# Recognition of a MarR regulator by a helical minibinder

The target is a MarR-family DNA-binding transcriptional regulator from Actinomycetes: MPDEPAWLTEQETEAWIALAKLVFKLPSALDAQLLRDNNLTLFDYFVLSILSMSPGRTRRLSELAAEVSSSLSRLSNVVKRLELRGLLRRQPDPENPRYTTAALTDAGWDLVVTAAPGHVTAVRRYVIDGLTPHQIEVLREVAYHVTRQVADAADPDTRPC

The starting design is a minibinder of 63 residues: LSFFFFSLLLASLLKFAKKKGGKLTKEDEEEMKEYMKKMYKYNGYKNEEYIEEAFEDFIKRVQ

A model of the two together, with the target as the first chain:
């Protein structure tokens, strides 16, 4: 008995399977939408979006990586690809040149502005328009709760006593 | 924290600016700034100076 997990009930299993399918299908659909409409992956769009809302449209790569929950190595590859497309530019941080920053170019800004309405339309089509107001509220509550539980478990300083 | 947050915030602020036809009064800008601050704080961002700087750069760009 001590070697067995607390197995899921039938109801818990059904909920978990539904959530797992959502976790795989929704990002794939949004990725396809952005690729089709704007030649961007979902990850590309998030990086550009963060820069667009940052002071000076600039962030250190290490800060960006933390923000998108990515390794610095993965982010650096994405940033290089986006820079080759002229959407952002890497440069040494003027305050501390050993750090690298990424700054959104005018072309990067224009692409993000062009992409935003279509992305919102996809979010409405895939998720929001098919739900009642009650379902939207429950979705917010459940997603917030689960996301917070995951973050708390990963950070030993925030674990409850 | 929530990396999806920025893409939707951007879309919301752009919609607001487009609805006003790019002729934003000082009152319009304050409404947009308060919305942006509210959304940042809801998503765990506490540094008011950072948020205001981000808004000032955004508003300059859309005008």
């Amino acid at each position: 008995m001590p070697d067995e997990p607390a197995w899921l009930t039938e109801q818990e299993t059904e909920a978990w399977i539904a959530l797992a399918k959502l976790v795989f299908k929704l990002p794939s659909a949004l990725d396809a939408q952005l690729l089709r409409d704007n030649n961007l992956t979902l990850f590309d769009y998030f990086v550009l979006s963060i820069l667009s809302m940052s002071p000076g449209r600039t962030r250190r790569l290490s800060e960006l990586a933390a923000e998108v929950s990515s390794s610095l190595s993965r982010l650096s590859n994405v940033v290089k690809r986006l820079e080759l497309r002229g959407l952002l530019r890497r440069q040494p941080d003027p305050e501390n040149p050993r750090y690298t920053t990424a700054a959104l170019t005018d072309a990067g800004w224009d692409l993000v502005v062009t992409a935003a309405p279509g992305h919102v339309t996809a979010v409405r089509r895939y998720v929001i328009d098919g739900l009642t107001p009650h379902q939207i509220e429950v979705l917010r509550e459940v997603a917030y709760h689960v996301t917070r539980q995951v973050a708390d478990a990963a950070d030993p300083d925030t674990r409850p006593c | 924290l929530s990396f999806f947050f920025f893409s939707l915030l951007l879309a919301s602020l752009l919609k607001f600016a487009k609805k006003k036809g790019g002729k934003l009064t000082k009152e319009d800008e304050e409404e947009m700034k308060e919305y942006m601050k509210k959304m940042y704080k809801y998503n765990g961002y506490k540094n008011e100076e950072y948020i205001e700087e981000a808004f000032e750069d955004f508003i300059k760009r859309v005008q």

The site spans several target helices and a loop. One helix presents Tyr45, Phe46, Ser49, Ile50 and Met53, then leads into the loop from Ser54 to Arg57, with Arg59 just beyond. The target's Glu67 and Val68 form one flank, and a helical stretch bearing Asp106, Trp109, Val112, Val113 and Val120 forms another.

All structures and outcomes here are computed rather than measured, with each effect drawn from a comparison of predicted interfaces. Every candidate is made from, and judged against, the best design so far, called the parent sequence.

## The first helix and the target's Phe46

The first candidate carries F4A, which removes a first-helix ring that rests on the target's Leu42 and Phe46. The short version for F4A: likely no change in predicted binding, so the parent sequence stays. Alanine still reaches Phe46, and the lost contact with Leu42 appears dispensable.

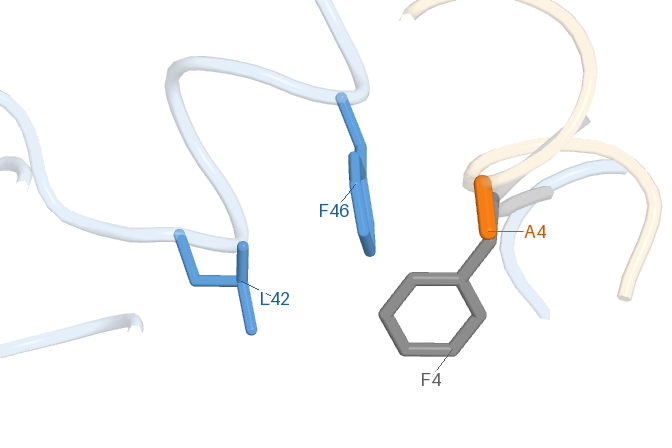
F4A beside target Leu42 and Phe46, with the old side chain gray, the new one orange and target residues blue. The close-ups each come from a single predicted structure, whose polar contacts are dashed; the discussion ignores those that don't recur across predictions.

F4W puts a larger ring against the same target pair. In the model, it renders the binder no more or less sticky, and it is not kept. Tryptophan holds both contacts and adds target Leu30, while binder Tyr42 meets target Tyr144. Extra contact evidently need not improve a design.

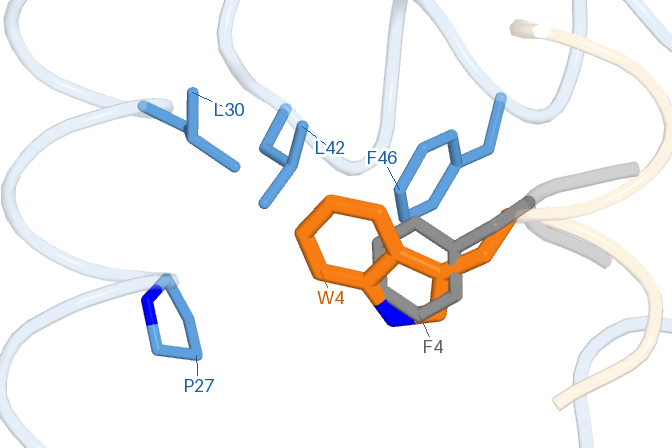
F4W with target Pro27, Leu30, Leu42 and Phe46.

The binder is next altered by F4W together with L8M, at a first-helix leucine that grazes target Val120. Its predicted grip is kept as it was, and so is the parent sequence. Tryptophan repeats its contacts, and methionine only brushes target His119 and Val120, probably too lightly to matter.

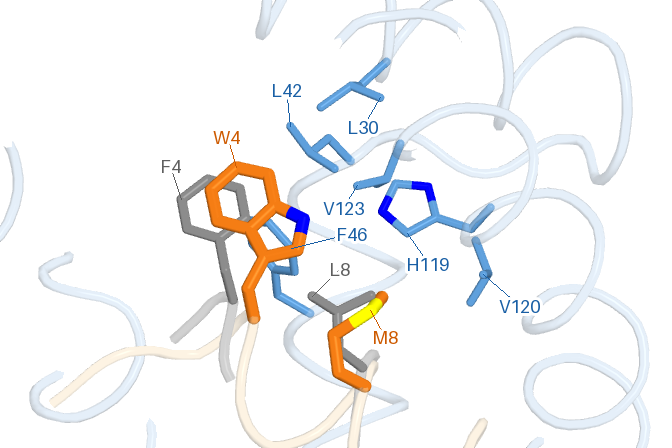
F4W and L8M with target Leu30, Leu42, Phe46, His119 and Val120.

L1S and F3G shrink the binder's amino terminus, where Leu1 skims target Glu67 and Phe3 lies against target Phe46 and Val68. The modelled grip of this candidate tightens, and it becomes the parent sequence. Both new residues touch the target only lightly, but binder Ser2 replaces Phe6 in packing against Glu67, and binder Leu13 reaches target Met53. Less bulk may let the helix settle better, though neither change can be credited alone.

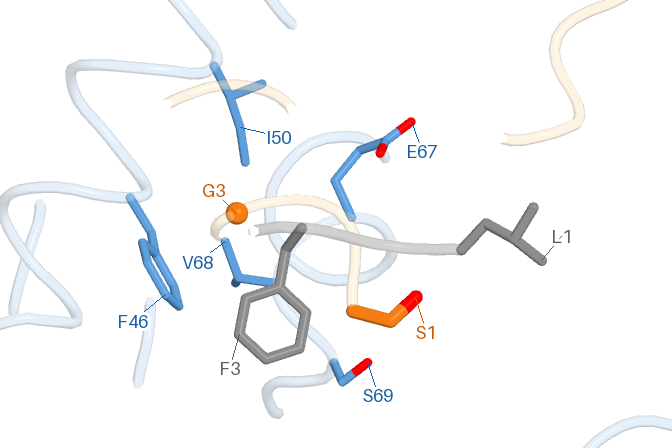
L1S and F3G with target Phe46, Ile50, Glu67, Val68 and Ser69.

## Polar contacts around the rim

R61Q removes a charge from the third helix, where Arg61 forms a salt bridge with target Asp106 and leans on Trp109, but sits near the target's positive Arg57. For this binder, R61Q is predicted to be binding-neutral and is set aside. Glutamine keeps the Trp109 contact and hydrogen-bonds to Arg57, so relief from repulsion may offset the lost salt bridge.

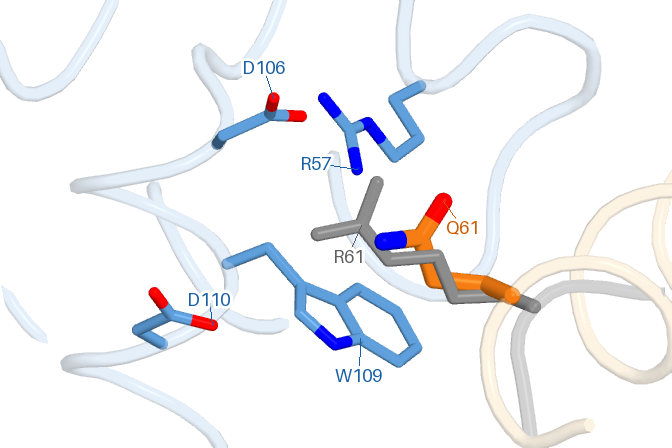
R61Q among target Arg57, Asp106, Trp109 and Asp110.

R61Q returns with Y45D, which replaces a binder loop tyrosine that hydrogen-bonds to target Glu67. In short, computed binding is about the same, and the parent sequence stands. Aspartate finds no stable partner, and binder Tyr40 loses its hydrogen bond to the backbone of target Met53. Glutamine again engages target Arg57 and Trp109. The lost bonds seem either modest in value or compensated.

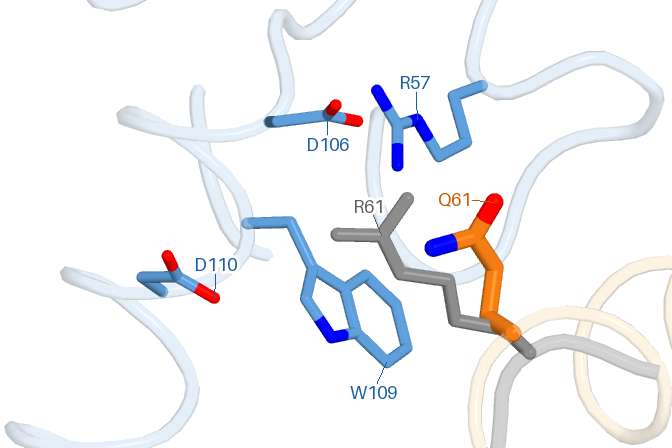
R61Q in the paired candidate, with target Arg57, Asp106, Trp109 and Asp110.

F4R and Y42D put charges in place of two binder aromatics: Phe4, on target Leu42 and Phe46, and second-helix Tyr42, hydrogen-bonded to target Arg140. They render the binder far less sticky in the prediction and are dropped. The candidate cannot be placed reliably, so its contacts are unknown. A charge facing a hydrophobic patch that accepts both alanine and tryptophan is a plausible cost, but Y42D may also be responsible.

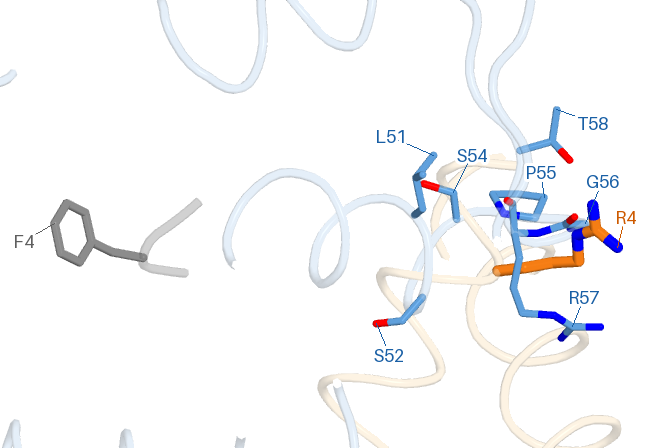
F4R, with the candidate laid onto the parent's pose and target Leu51, Ser52 and Ser54 through Thr58 drawn.

## The target's Pro55 loop and Trp109 helix

The binder is altered by L14I, where leucine meets target Val113, and A54S, where a third-helix alanine meets target Pro55. Its expected grip is greatly loosened, and neither change survives. No trustworthy bound arrangement emerges. Isoleucine branches close to the backbone and serine brings a hydroxyl to a nonpolar contact, so either could upset the packing or weaken a helix.

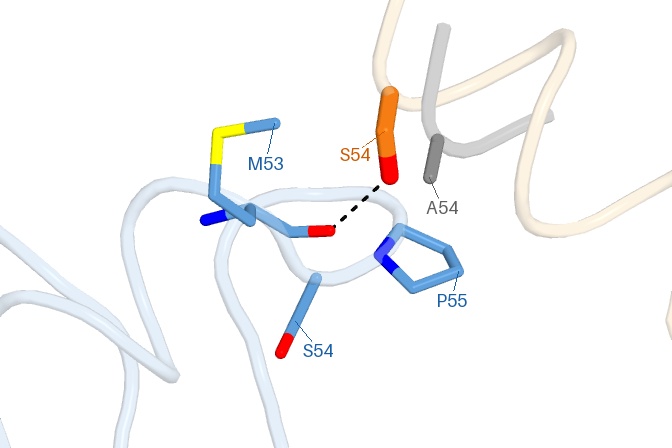
A54S beside target Met53, Ser54 and Pro55.

E53K and D57I replace two third-helix acids: Glu53, which rests on target Pro55, and Asp57, which hydrogen-bonds to the backbone of target Gly56. The predicted grip loosens, leaving the parent sequence in place. Lysine still touches Pro55, and isoleucine lies against target Gly56 and Arg57. Binder Ala54 gains contact with target Ser54, and binder Arg61 a salt bridge with target Asp110. These gains may not repay the lost hydrogen bond and a more positive surface near the target's arginines.

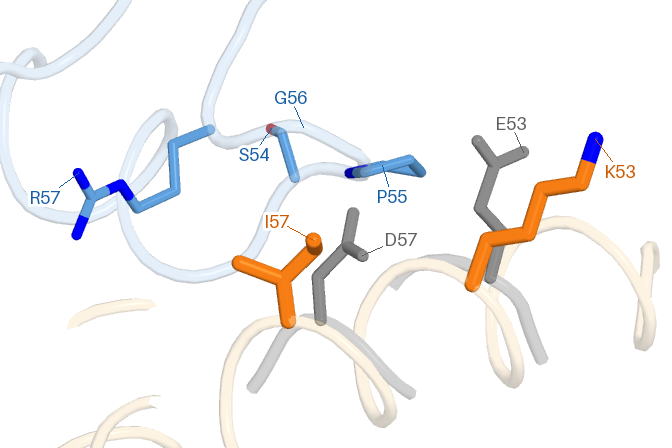
E53K and D57I along target Ser54, Pro55, Gly56 and Arg57.

L10M alters the first-helix leucine lying on target Met53 and Val112, while R61L removes the arginine at target Asp106 and Trp109. The pair hinders modelled binding and is discarded. The binder shifts: methionine moves to target Val113, and the new leucine to target Asp110, Val113 and Thr114. Binder Phe6 leaves target Ser49 and Ile50 for Ser52, Val112 and Val113. One or both original residues probably help hold the binder in register.

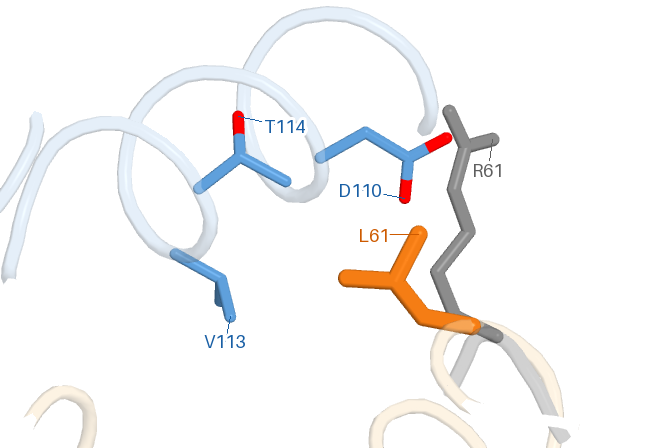
R61L with target Asp110, Val113 and Thr114, the old binder laid onto the new pose.

## Contacts at the target's Glu67 and Met53

S2N changes a serine at the start of the first helix that touches target Glu67 and hydrogen-bonds to it, including backbone to backbone. The short version for S2N: likely better binding by prediction, and a new parent sequence. Asparagine preserves the hydrogen bonding, and binder Tyr45 now nestles against Glu67. The longer amide may offer better geometry, though the contacts alone say little.

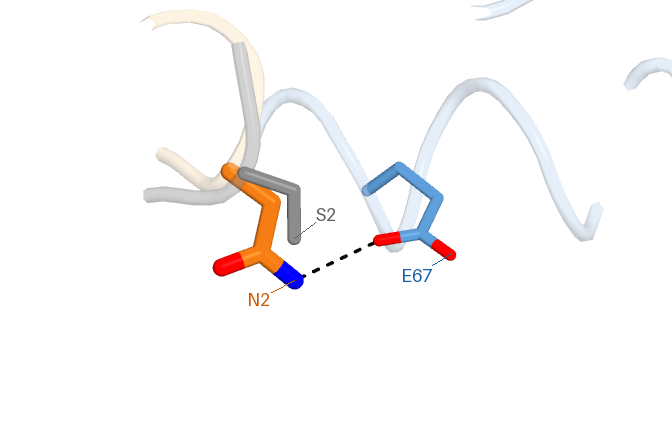
S2N beside target Glu67.

L9A and F58I reduce two binder residues that converge on target Met53, with third-helix Phe58 also touching target Trp109. They render the binder much less sticky in the model and are not carried forward. Its position on the target becomes uncertain. Thinning the hydrophobic cover around Met53 is a reasonable explanation, as is damage to the binder's own core.

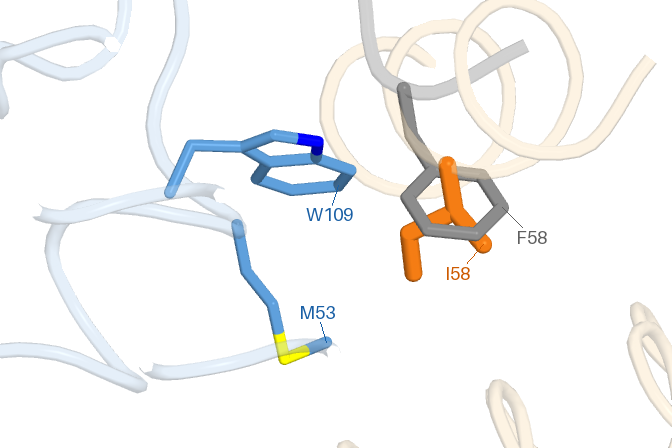
F58I with target Met53 and Trp109.

## The faces of the first and third helices

The binder is altered by F4A, again removing the ring from target Leu42 and Phe46, and by E53Q, neutralizing the glutamate on target Pro55. Its computed grip is tightened, and both changes enter the parent sequence. Alanine retains Phe46 and glutamine retains Pro55, so the contacts do not explain the gain. F4A alone makes no difference in the starting design, which hints at E53Q, but the neighboring residues have since changed.

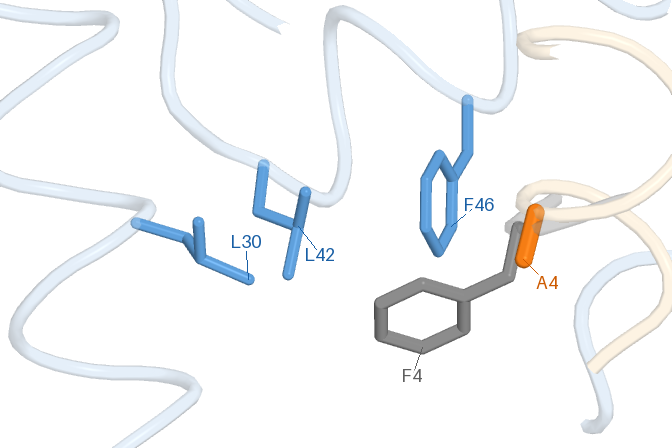
F4A with target Leu30, Leu42 and Phe46.

S12N changes a first-helix serine with no lasting target contact, and Y50W enlarges a third-helix tyrosine that touches target Pro55 and hydrogen-bonds to target Arg59. The predicted grip tightens, and this candidate becomes the parent sequence. Asparagine remains unengaged, whereas tryptophan spreads across target Ser54, Pro55 and Arg59. Its broad ring plausibly outweighs the lost hydrogen bond, although an indirect effect of S12N cannot be excluded.

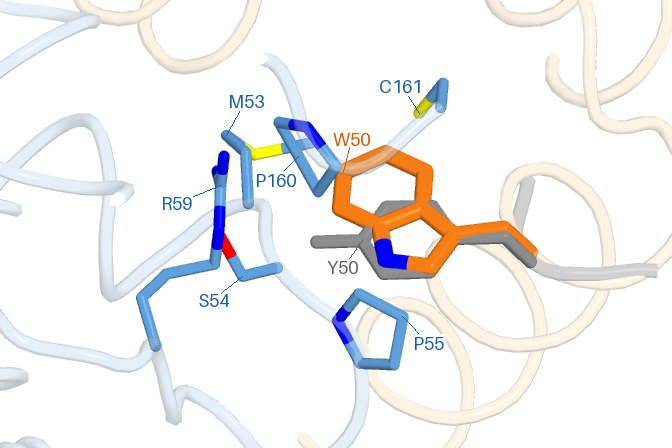
Y50W with target residues including Met53, Ser54, Pro55 and Arg59.

The next candidate combines F6A, L8M and F55A. Binder Phe6 lies on target Ser49, Ile50 and Met53, binder Leu8 hardly reaches target Val120, and binder Phe55 has no regular target partner. Together the changes help predicted binding, and all are kept. The binder's Ala6 retains Ser49 and Ile50, its Met8 settles onto Val120, and its Arg61 meets target Arg57, though its Met36 leaves Met53. Since L8M brings no gain beside F4W earlier, methionine may need a slimmer helix face to engage, but no change is isolated here.

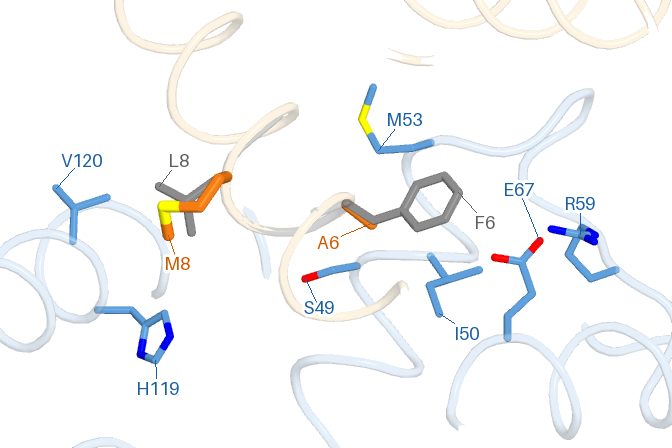
F6A and L8M with target residues including Ser49, Ile50, Met53, His119 and Val120.

S1K, L10V and D57E replace the binder's serine on target Val68, its leucine on target Met53 and Val112, and its aspartate bonded to target Gly56. In short, predicted binding is far worse, and the parent sequence stands. Lysine merely grazes target Glu67, with which binder Asn2 loses packing and a hydrogen bond. Valine keeps Met53 but misses Val112. Glutamate preserves the Gly56 bond and adds target Pro55, so the changes at binder positions 1 and 10 are the likelier causes.

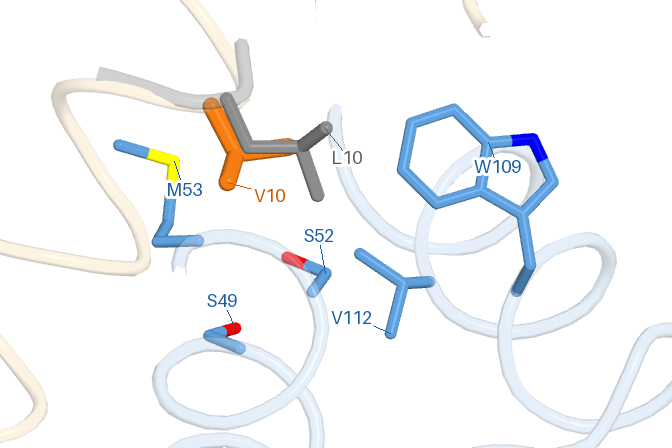
L10V among target Ser49, Ser52, Met53, Trp109 and Val112.

## The interface as a whole

The best design is the candidate that introduces F6A, L8M and F55A: SNGAFASMLLANLLKFAKKKGGKLTKEDEEEMKEYMKKMYKYNGYKNEEWIEQAAEDFIKRVQ

It also inherits L1S, S2N, F3G, F4A, S12N, Y50W and E53Q. Its interface is modelled with confidence, and its predicted binding is far better than that of the starting design.

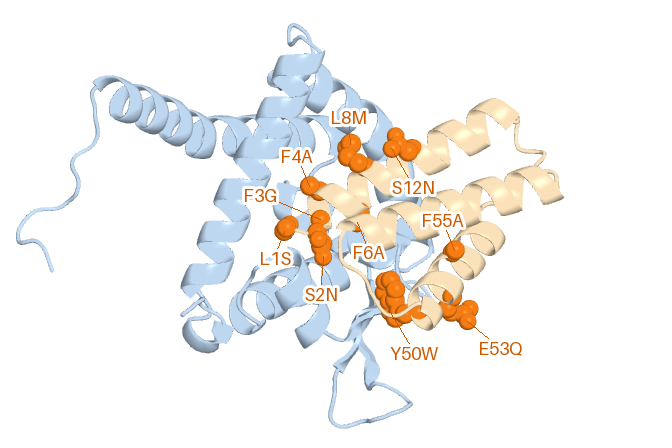
The final complex, with the target pale blue, the binder pale orange and side chains that differ from the start as orange spheres.

The predictions favor a hydrophobic center, with binder Leu9, Leu10 and Phe58 around target Met53, Val112 and Trp109, and binder Leu14 on target Val113. At the binder's amino terminus they favor small residues at positions 1, 3, 4 and 6, asparagine at 2 for hydrogen bonding to target Glu67 and, in that setting, methionine at 8. Against the target's Pro55 loop, the favored binder offers a broad aromatic at 50, a neutral amide at 53, alanine at 54 and aspartate at 57 to bond with the backbone. Binder position 61 accepts arginine or glutamine.

The predictions disfavor candidates that shorten or reshape the central hydrophobic residues, add charge at binder positions 1, 4 or 42, make position 54 polar, or trade the acids at 53 and 57 for lysine and isoleucine. These warnings, like most of the preferences, rest on combined changes and apply most firmly to those combinations.